The starting design is a nanobody modelled against the bacterial enzyme 2-amino-4-hydroxy-6-hydroxymethyldihydropteridine pyrophosphokinase. All structures and binding outcomes here are computed, not measured.

Target sequence: MATACIGIGSNLGDRQAYCMDAIERLRAAGCVILKISSFIETEPWGLTDQPPFLNGAVLVETVLPPHDLLKLLLSVESSLGRIRTKPWGPRCIDLDILLYDSTVVESSELTIPHPLLHTRAFALEPLAEIVPDAVHPLLNKTIRELFREVHQ

Starting design: QVKLEESGGGSVQAGGSLRLSCAASGHTISDFAVGWFRQVPGKEREGVARIYPEIGNTWYADSVRDRFTISQDNAKNTVYLQMNSLKLEDTAIYYCTLTDAWRNRHIREDAVWGQGTQVTVSS

Backbone model:
Amino acid sequence: MATACIGIGSNLGDRQAYCMDAIERLRAAGCVILKISSFIETEPWGLTDQPPFLNGAVLVETVLPPHDLLKLLLSVESSLGRIRTKPWGPRCIDLDILLYDSTVVESSELTIPHPLLHTRAFALEPLAEIVPDAVHPLLNKTIRELFREVHQ
Amino acid sequence: QVKLEESGGGSVQAGGSLRLSCAASGHTISDFAVGWFRQVPGKEREGVARIYPEIGNTWYADSVRDRFTISQDNAKNTVYLQMNSLKLEDTAIYYCTLTDAWRNRHIREDAVWGQGTQVTVSS
Repeated sequence: MATACIGIGSNLGDRQAYCMDAIERLRAAGCVILKISSFIETEPWGLTDQPPFLNGAVLVETVLPPHDLLKLLLSVESSLGRIRTKPWGPRCIDLDILLYDSTVVESSELTIPHPLLHTRAFALEPLAEIVPDAVHPLLNKTIRELFREVHQ
Repeated sequence: QVKLEESGGGSVQAGGSLRLSCAASGHTISDFAVGWFRQVPGKEREGVARIYPEIGNTWYADSVRDRFTISQDNAKNTVYLQMNSLKLEDTAIYYCTLTDAWRNRHIREDAVWGQGTQVTVSS
């Protein structure tokens, strides 16, 4: 049994409904939903010519190892109708593993902690709401500390 | 839209070096995770190296660690793969990829791919 922080984002369609549907599908697949953050509206990151995002985070318990959890997240995205017609364009749902216990994963398919987590207010703000005392295993700082650093 | 131009491939004897380049146009590379994949005919494509140019974070496959170095020149909007101590098994088509730096997963469906550049290592 492991604890994971899943980042959730949507900038297409009924964004709130997509985010909540994703959480329900995680629960239906056997994840125990421990906490759900508020959702905040944020400007697009990276490719900025697209609609604003609704971003949040969820804390789950799971029996799935990190790469299997990734497969589940991809399957949930697909089940909600995510179609990849343009790279990096608007999408109904994004699910990312931000943290997985204090584990560091560096593989061809997956990097945990999320490599940009410590620089991204849109991810840190929801996490600070639900897991402020969680420690980034590479930086040895709490989520609260990291959020203060980008908030300044 | 974003375009990738790969260069620097060619033939070299085992133990030699090559430097591959991937120049991006249309967007700055700091908005992406930039990767190199390779494919030997008849095999699945495999990840070789990756960089997040914004923060300098890198990853290397075990088979190339300590022999290959990925680096960036943001002024030229270009990523490099320095390939040292080349072995026969490094012979492949090498592809540059871009994925949204927002994502921590590096799957084919999320990437823009270059056309590939051939690297051939001979004994």

Numbering runs sequentially along each chain, not by an antibody scheme. The binder's CDR3 sets Arg103 against target Glu77, Asp94 and Asp96, and Arg105 against the helix bearing target Leu70 and Leu74. CDR2 meets the target between Glu106 and Arg120, while CDR1, CDR3 and framework residues surround target Trp88.

Each candidate is compared with the parent sequence, the best design so far. Changed residues always belong to the binder, and their contact partners to the target.

## Candidate 1

The changes are phenylalanine 32 to tyrosine, tyrosine 52 to aspartate and threonine 99 to leucine. Phe32 rests on target Trp88, Thr99 grazes it, and Tyr52 covers Pro115 and Leu116. Predicted affinity after these changes is sharply reduced. No reliable pose emerges, so contacts cannot identify the cause.

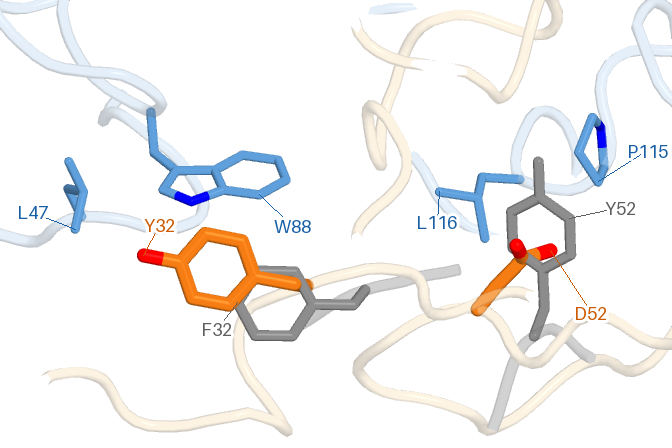
Phenylalanine 32 to tyrosine and tyrosine 52 to aspartate near target Trp88, Pro115 and Leu116, with old side chains gray, new ones orange and target residues blue. Each close-up shows one of several predicted models, with close polar atoms joined by dashes; the description keeps to bonds found in a majority of the models.

## Candidate 2

This candidate changes tyrosine 52 to tryptophan, over target Pro115 and Leu116, and tryptophan 102 to glutamate, where the old residue meets Trp45, His114 and Phe122. I'd call the pair neutral for predicted binding. Trp52 touches Thr111 and Pro115. Glu102 loses a backbone hydrogen bond to His114 but forms a salt bridge with Arg120, which may compensate.

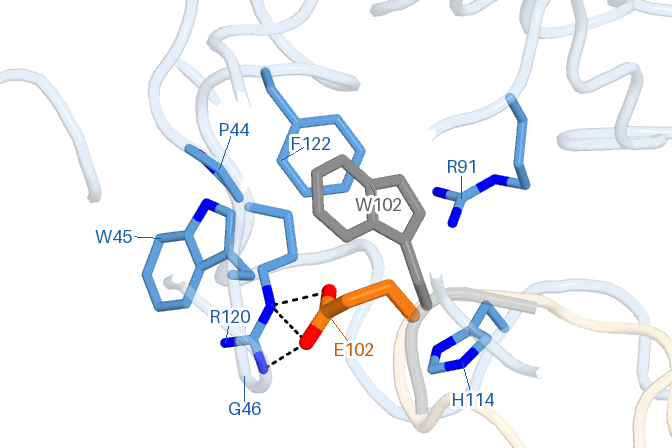
Tryptophan 102 to glutamate near target Trp45, Arg120 and Phe122.

## Candidate 3

Next come histidine 27 to arginine and tryptophan 59 to leucine. His27 touches target Leu47, while Trp59 lies across Glu106, Ser107 and Ser108. The prediction flags affinity as down. Arg27 hydrogen-bonds to the Gly46 backbone, and Leu59 touches Glu106 and Thr111 but neither serine. Losing the broad ring is a plausible cost.

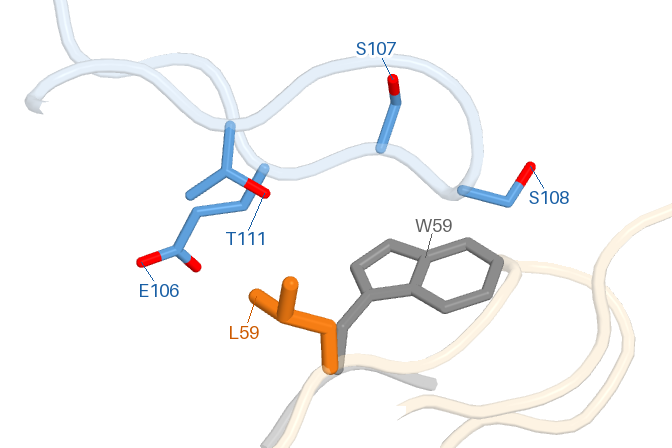
Tryptophan 59 to leucine near target Glu106, Ser107 and Ser108.

## Candidate 4

Isoleucine 107 to valine alters a contact with target Leu74, and aspartate 110 to asparagine neutralizes a partner of Arg84. The computed verdict is inconsequential. Val107 has no lasting contact and Asn110 loses the salt bridge, suggesting that neither interaction contributes much here.

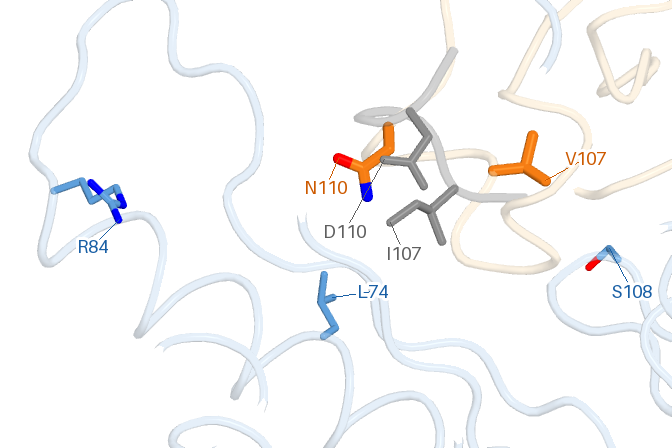
Aspartate 110 to asparagine and isoleucine 107 to valine near target Leu74 and Arg84.

## Candidate 5

The changes are alanine 101 to serine, arginine 105 to lysine and histidine 106 to phenylalanine. Ala101 brushes target His114 and Leu116, Arg105 pairs with Glu77, and His106 contacts Glu109 and Thr111. Here the set keeps predicted binding steady. Lys105 adds a salt bridge to Asp96, while Phe106 retains only the backbone bond to Glu109, so gains and losses may cancel.

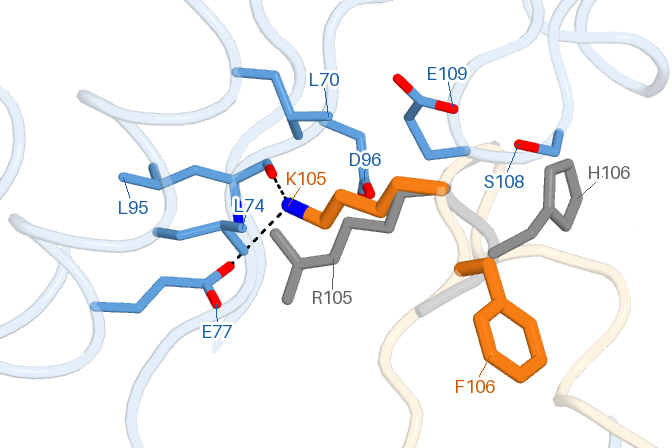
Arginine 105 to lysine and histidine 106 to phenylalanine near target Glu77, Asp96 and Glu109.

## Candidate 6

Arginine 105 to lysine returns, now with aspartate 110 to glutamate. Arg105 pairs with target Glu77 but sits near the like charges of Arg82 and Arg84, while Asp110 pairs with Arg84. Predicted affinity after these changes is improved, and both enter the parent sequence.

Lys105 keeps Glu77 without crowding the arginines, and the longer Glu110 reaches both of them. Reduced repulsion, longer reach or both could explain the gain.

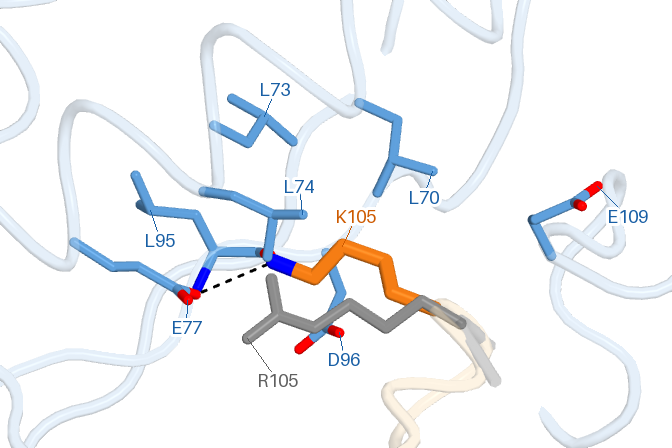
Arginine 105 to lysine near target Leu70, Leu74 and Glu77.

## Candidate 7

The sole change is glutamate 110 to methionine, replacing the partner of target Arg82 and Arg84. I'd call it neutral for modelled binding, and glutamate stays. Met110 gives up both salt bridges and leans on Pro87, so nonpolar contact, with shifts elsewhere, can apparently substitute for the charge.

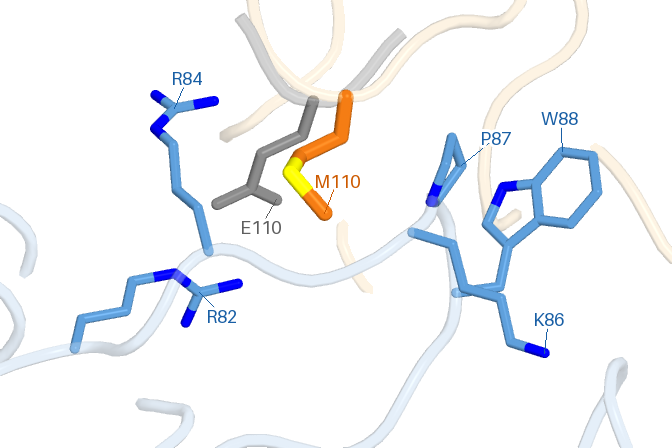
Glutamate 110 to methionine near target Arg82, Arg84 and Pro87.

## Candidate 8

Serine 30 to leucine changes a CDR1 residue with no persistent target contact. Predicted affinity registers as up, and Leu30 is carried forward. It makes no persistent contact either. An effect on loop shape is possible, but the contacts do not explain the gain.

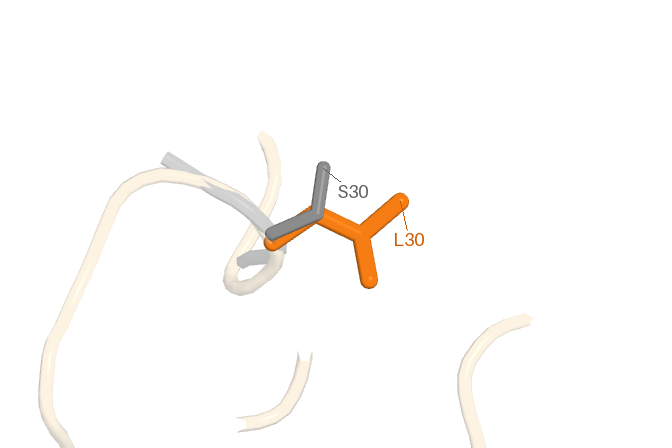
Serine 30 to leucine, with no target residue close enough to draw.

## Candidate 9

This candidate combines isoleucine 55 to valine with asparagine 57 to arginine. Ile55 rests on target Pro115 and Leu116, while Asn57 has no regular partner. The computed verdict is beneficial, and both changes are kept.

Val55 touches Leu116 and His118. Arg57 pairs with Glu106, lies against Thr111 and hydrogen-bonds to the Ile112 and Pro113 backbones. Arginine's reach and multiple hydrogen-bond donors probably suit this site, though its contribution is not isolated.

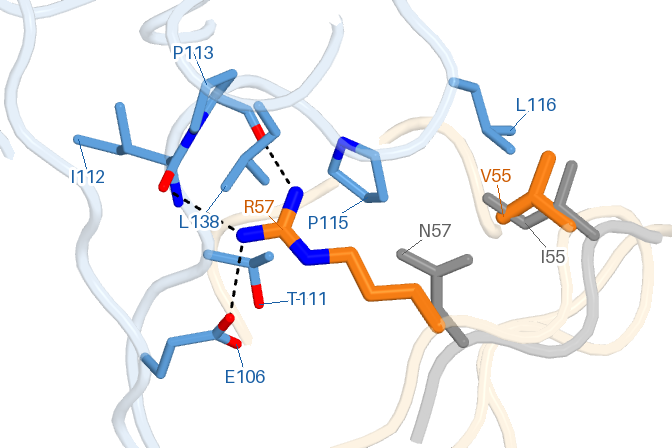
Asparagine 57 to arginine and isoleucine 55 to valine near target Glu106, Ile112, Pro113 and Leu116.

## Candidate 10

The changes are arginine 50 to aspartate, leucine 98 to aspartate and arginine 103 to glutamine. Arg50 hydrogen-bonds to target Ser107, Ser108 and Thr111, binder Leu98 grazes Pro87, and Arg103 pairs with Glu77, Asp94 and Asp96. Here the set greatly lowers predicted binding. No dependable pose remains, but removing positive charge opposite an acidic patch is a likely contributor.

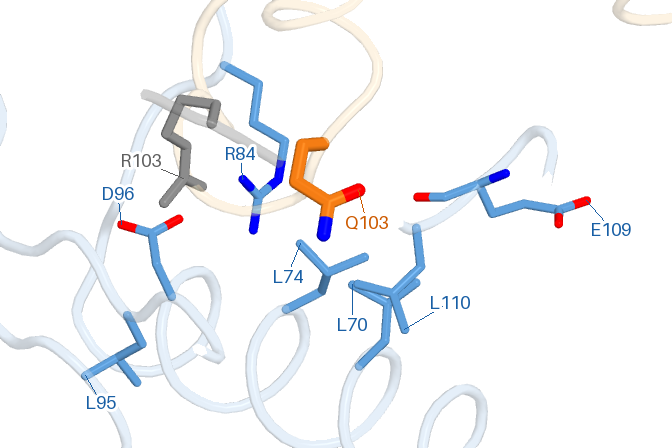
Arginine 103 to glutamine, laid onto the parent sequence's pose, near target Arg84, Leu95 and Asp96.

## Candidate 11

Histidine 106 to valine accompanies alanine 111 to serine. His106 contacts target Ser108 through Thr111, while binder Ala111 has no stable partner. Predicted affinity afterward is essentially unchanged. Val106 preserves the backbone bond to Glu109, suggesting that the histidine ring is dispensable.

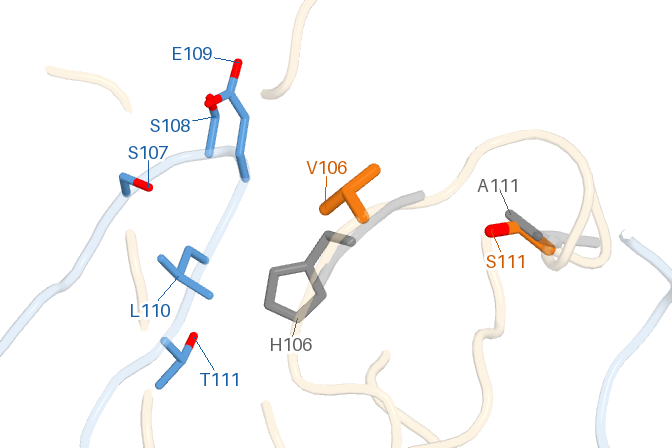
Histidine 106 to valine and alanine 111 to serine, with target Ser108, Glu109 and Thr111.

## Candidate 12

The changes are threonine 99 to arginine, histidine 106 to valine and isoleucine 107 to valine. Thr99 has no lasting contact, His106 lies along target Ser108 through Thr111, and Ile107 touches Leu74 and Arg84. I'd call this set a predicted winner, and all three join the parent sequence.

Arg99 only skims Pro87, Val106 holds Glu109 and Val107 keeps Leu74. Both valines appear in earlier neutral candidates, hinting at Arg99 or a combined effect, but the contacts offer no clear explanation.

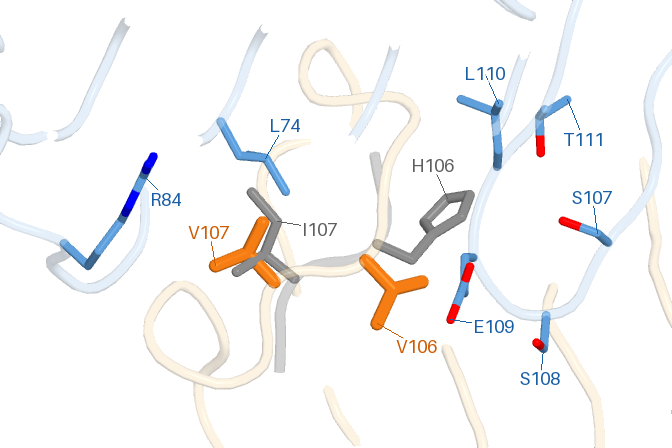
Histidine 106 to valine and isoleucine 107 to valine near target Leu74, Arg84 and Glu109.

## Candidate 13

Next are alanine 101 to arginine and glutamate 110 to lysine. Ala101 brushes target Trp45, His114 and Leu116, while Glu110 pairs with Arg82 and Arg84. The prediction flags affinity as far down. Arg101 meets Leu116 but approaches Arg120, and Lys110 disengages. Both put positive charge where the target offers arginines, making repulsion a likely cause.

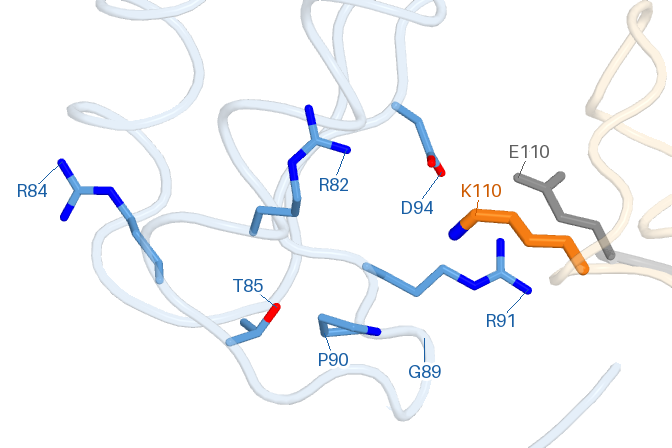
Glutamate 110 to lysine near target Arg82, Arg84 and Arg91.

## Candidate 14

This candidate changes valine 55 to tryptophan and lysine 105 to isoleucine. Val55 touches target Pro115, Leu116 and His118, while Lys105 bonds to Glu77, Asp96 and the Leu95 backbone. The computed verdict is detrimental. Trp55 trades Leu116 for Leu138. Ile105 retains packing against Leu70 and Leu74 but loses the polar bonds, suggesting that lysine's charged tip matters.

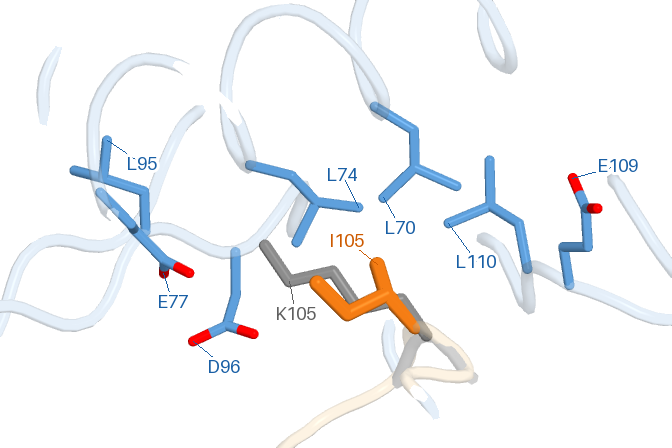
Lysine 105 to isoleucine near target Leu70, Leu74, Glu77 and Asp96.

## Candidate 15

The changes are tryptophan 59 to leucine, arginine 99 to alanine and valine 106 to leucine. Trp59 covers target Glu106 through Ser108, Arg99 skims Pro87, and Val106 bonds to the Glu109 backbone. Here the set lowers expected binding steeply. Leu59 again misses the serines, Leu106 loses the backbone bond, and binder Arg57 loses part of its network. These losses may compound.

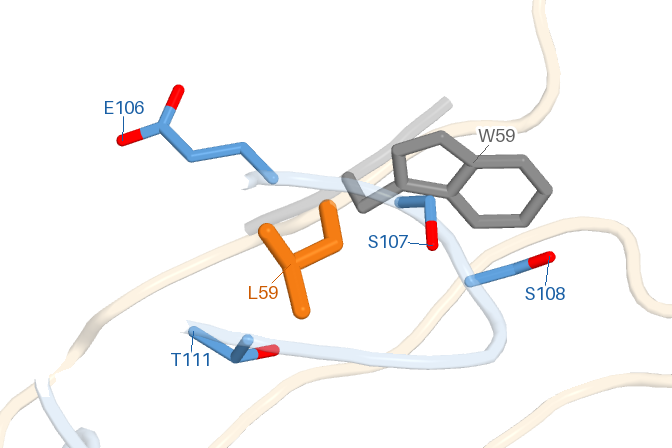
Tryptophan 59 to leucine near target Glu106, Ser108 and Thr111.

## Candidate 16

Tyrosine 52 to tryptophan enlarges a ring resting on target Pro115, and glutamate 110 to aspartate shortens the partner of Arg82 and Arg84. Modelled affinity after these changes is reduced. Trp52 adds Thr111 and Leu116, but Asp110 reaches only Arg84. Since Trp52 appears in an earlier neutral candidate, the shorter acid is the likelier cause.

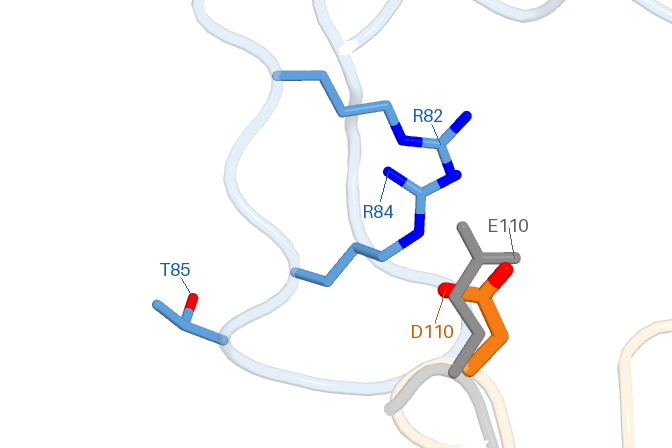
Glutamate 110 to aspartate near target Arg82 and Arg84.

## Candidate 17

Valine 106 to histidine and glutamate 110 to aspartate restore starting residues. Val106 holds target Glu109, and Glu110 bridges Arg82 and Arg84. I'd call the pair a loser for predicted binding. His106 adds contact with Ser108, but Asp110 again misses Arg82, and binder Asn104 loses its backbone-to-backbone bond with target Thr111. Either loss could contribute.

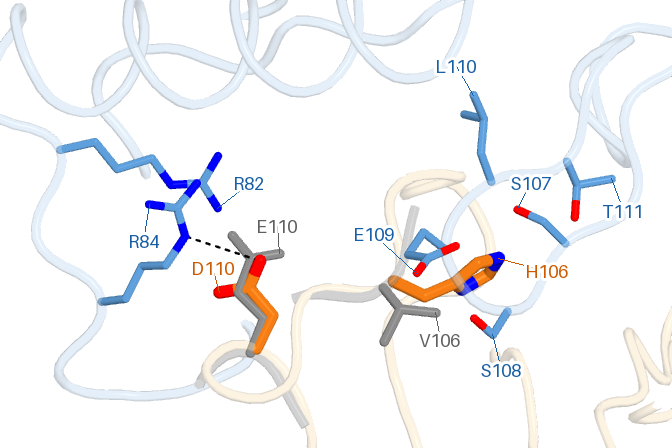
Glutamate 110 to aspartate and valine 106 to histidine near target Arg82, Arg84 and Glu109.

## Candidate 18

The changes are arginine 50 to leucine and aspartate 100 to glutamate. Arg50 hydrogen-bonds to target Ser107, Ser108 and Thr111, while Asp100 engages Trp88 and Arg91. Predicted affinity registers as down. Glu100 keeps both partners, though not the hydrogen bond to Trp88. Leu50 merely grazes Thr111, and its inability to replace arginine's hydrogen bonds probably contributes.

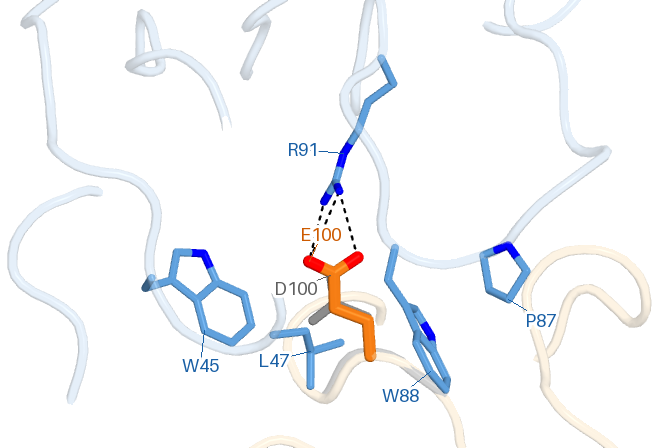
Aspartate 100 to glutamate near target Leu47, Trp88 and Arg91.

## The resulting design

Candidate 12 is the overall best, with a confidently modelled interface and far better predicted binding than the start. It carries the new residues Leu30, Val55, Arg57, Arg99, Lys105, Val106, Val107 and Glu110.

Final sequence: QVKLEESGGGSVQAGGSLRLSCAASGHTILDFAVGWFRQVPGKEREGVARIYPEVGRTWYADSVRDRFTISQDNAKNTVYLQMNSLKLEDTAIYYCTLRDAWRNKVVREEAVWGQGTQVTVSS

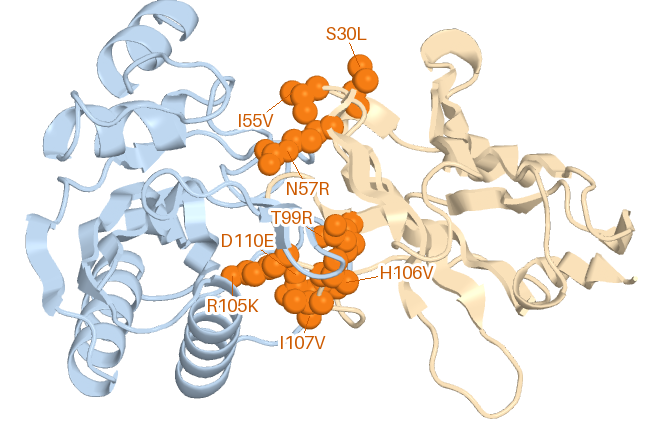
The whole final complex, with the target pale blue, the binder pale orange and side chains that differ from the start as orange spheres.

The predictions favor a binder that matches this target's charges locally. In CDR3, that means positive side chains at 103 and 105 facing target Glu77 and Asp96, and an acid at 100 beside target Trp88 and Arg91. At binder position 110, glutamate appears preferable to the shorter aspartate, although methionine serves about as well. Valine suits position 106, where the backbone bond to target Glu109 seems more important than a ring.

In CDR2, they favor long hydrogen-bond donors, Arg50 and Arg57, and the broad ring of Trp59, all engaging the target between Glu106 and Pro113. Binder Leu30 is also favored, for reasons its contacts do not reveal.

They disfavor positive charge at binder positions 101 and 110, leucine at 50 or 59, and loss of charge at 103 or 105. Each warning comes from candidates with several changes, so the individual costs remain inferences.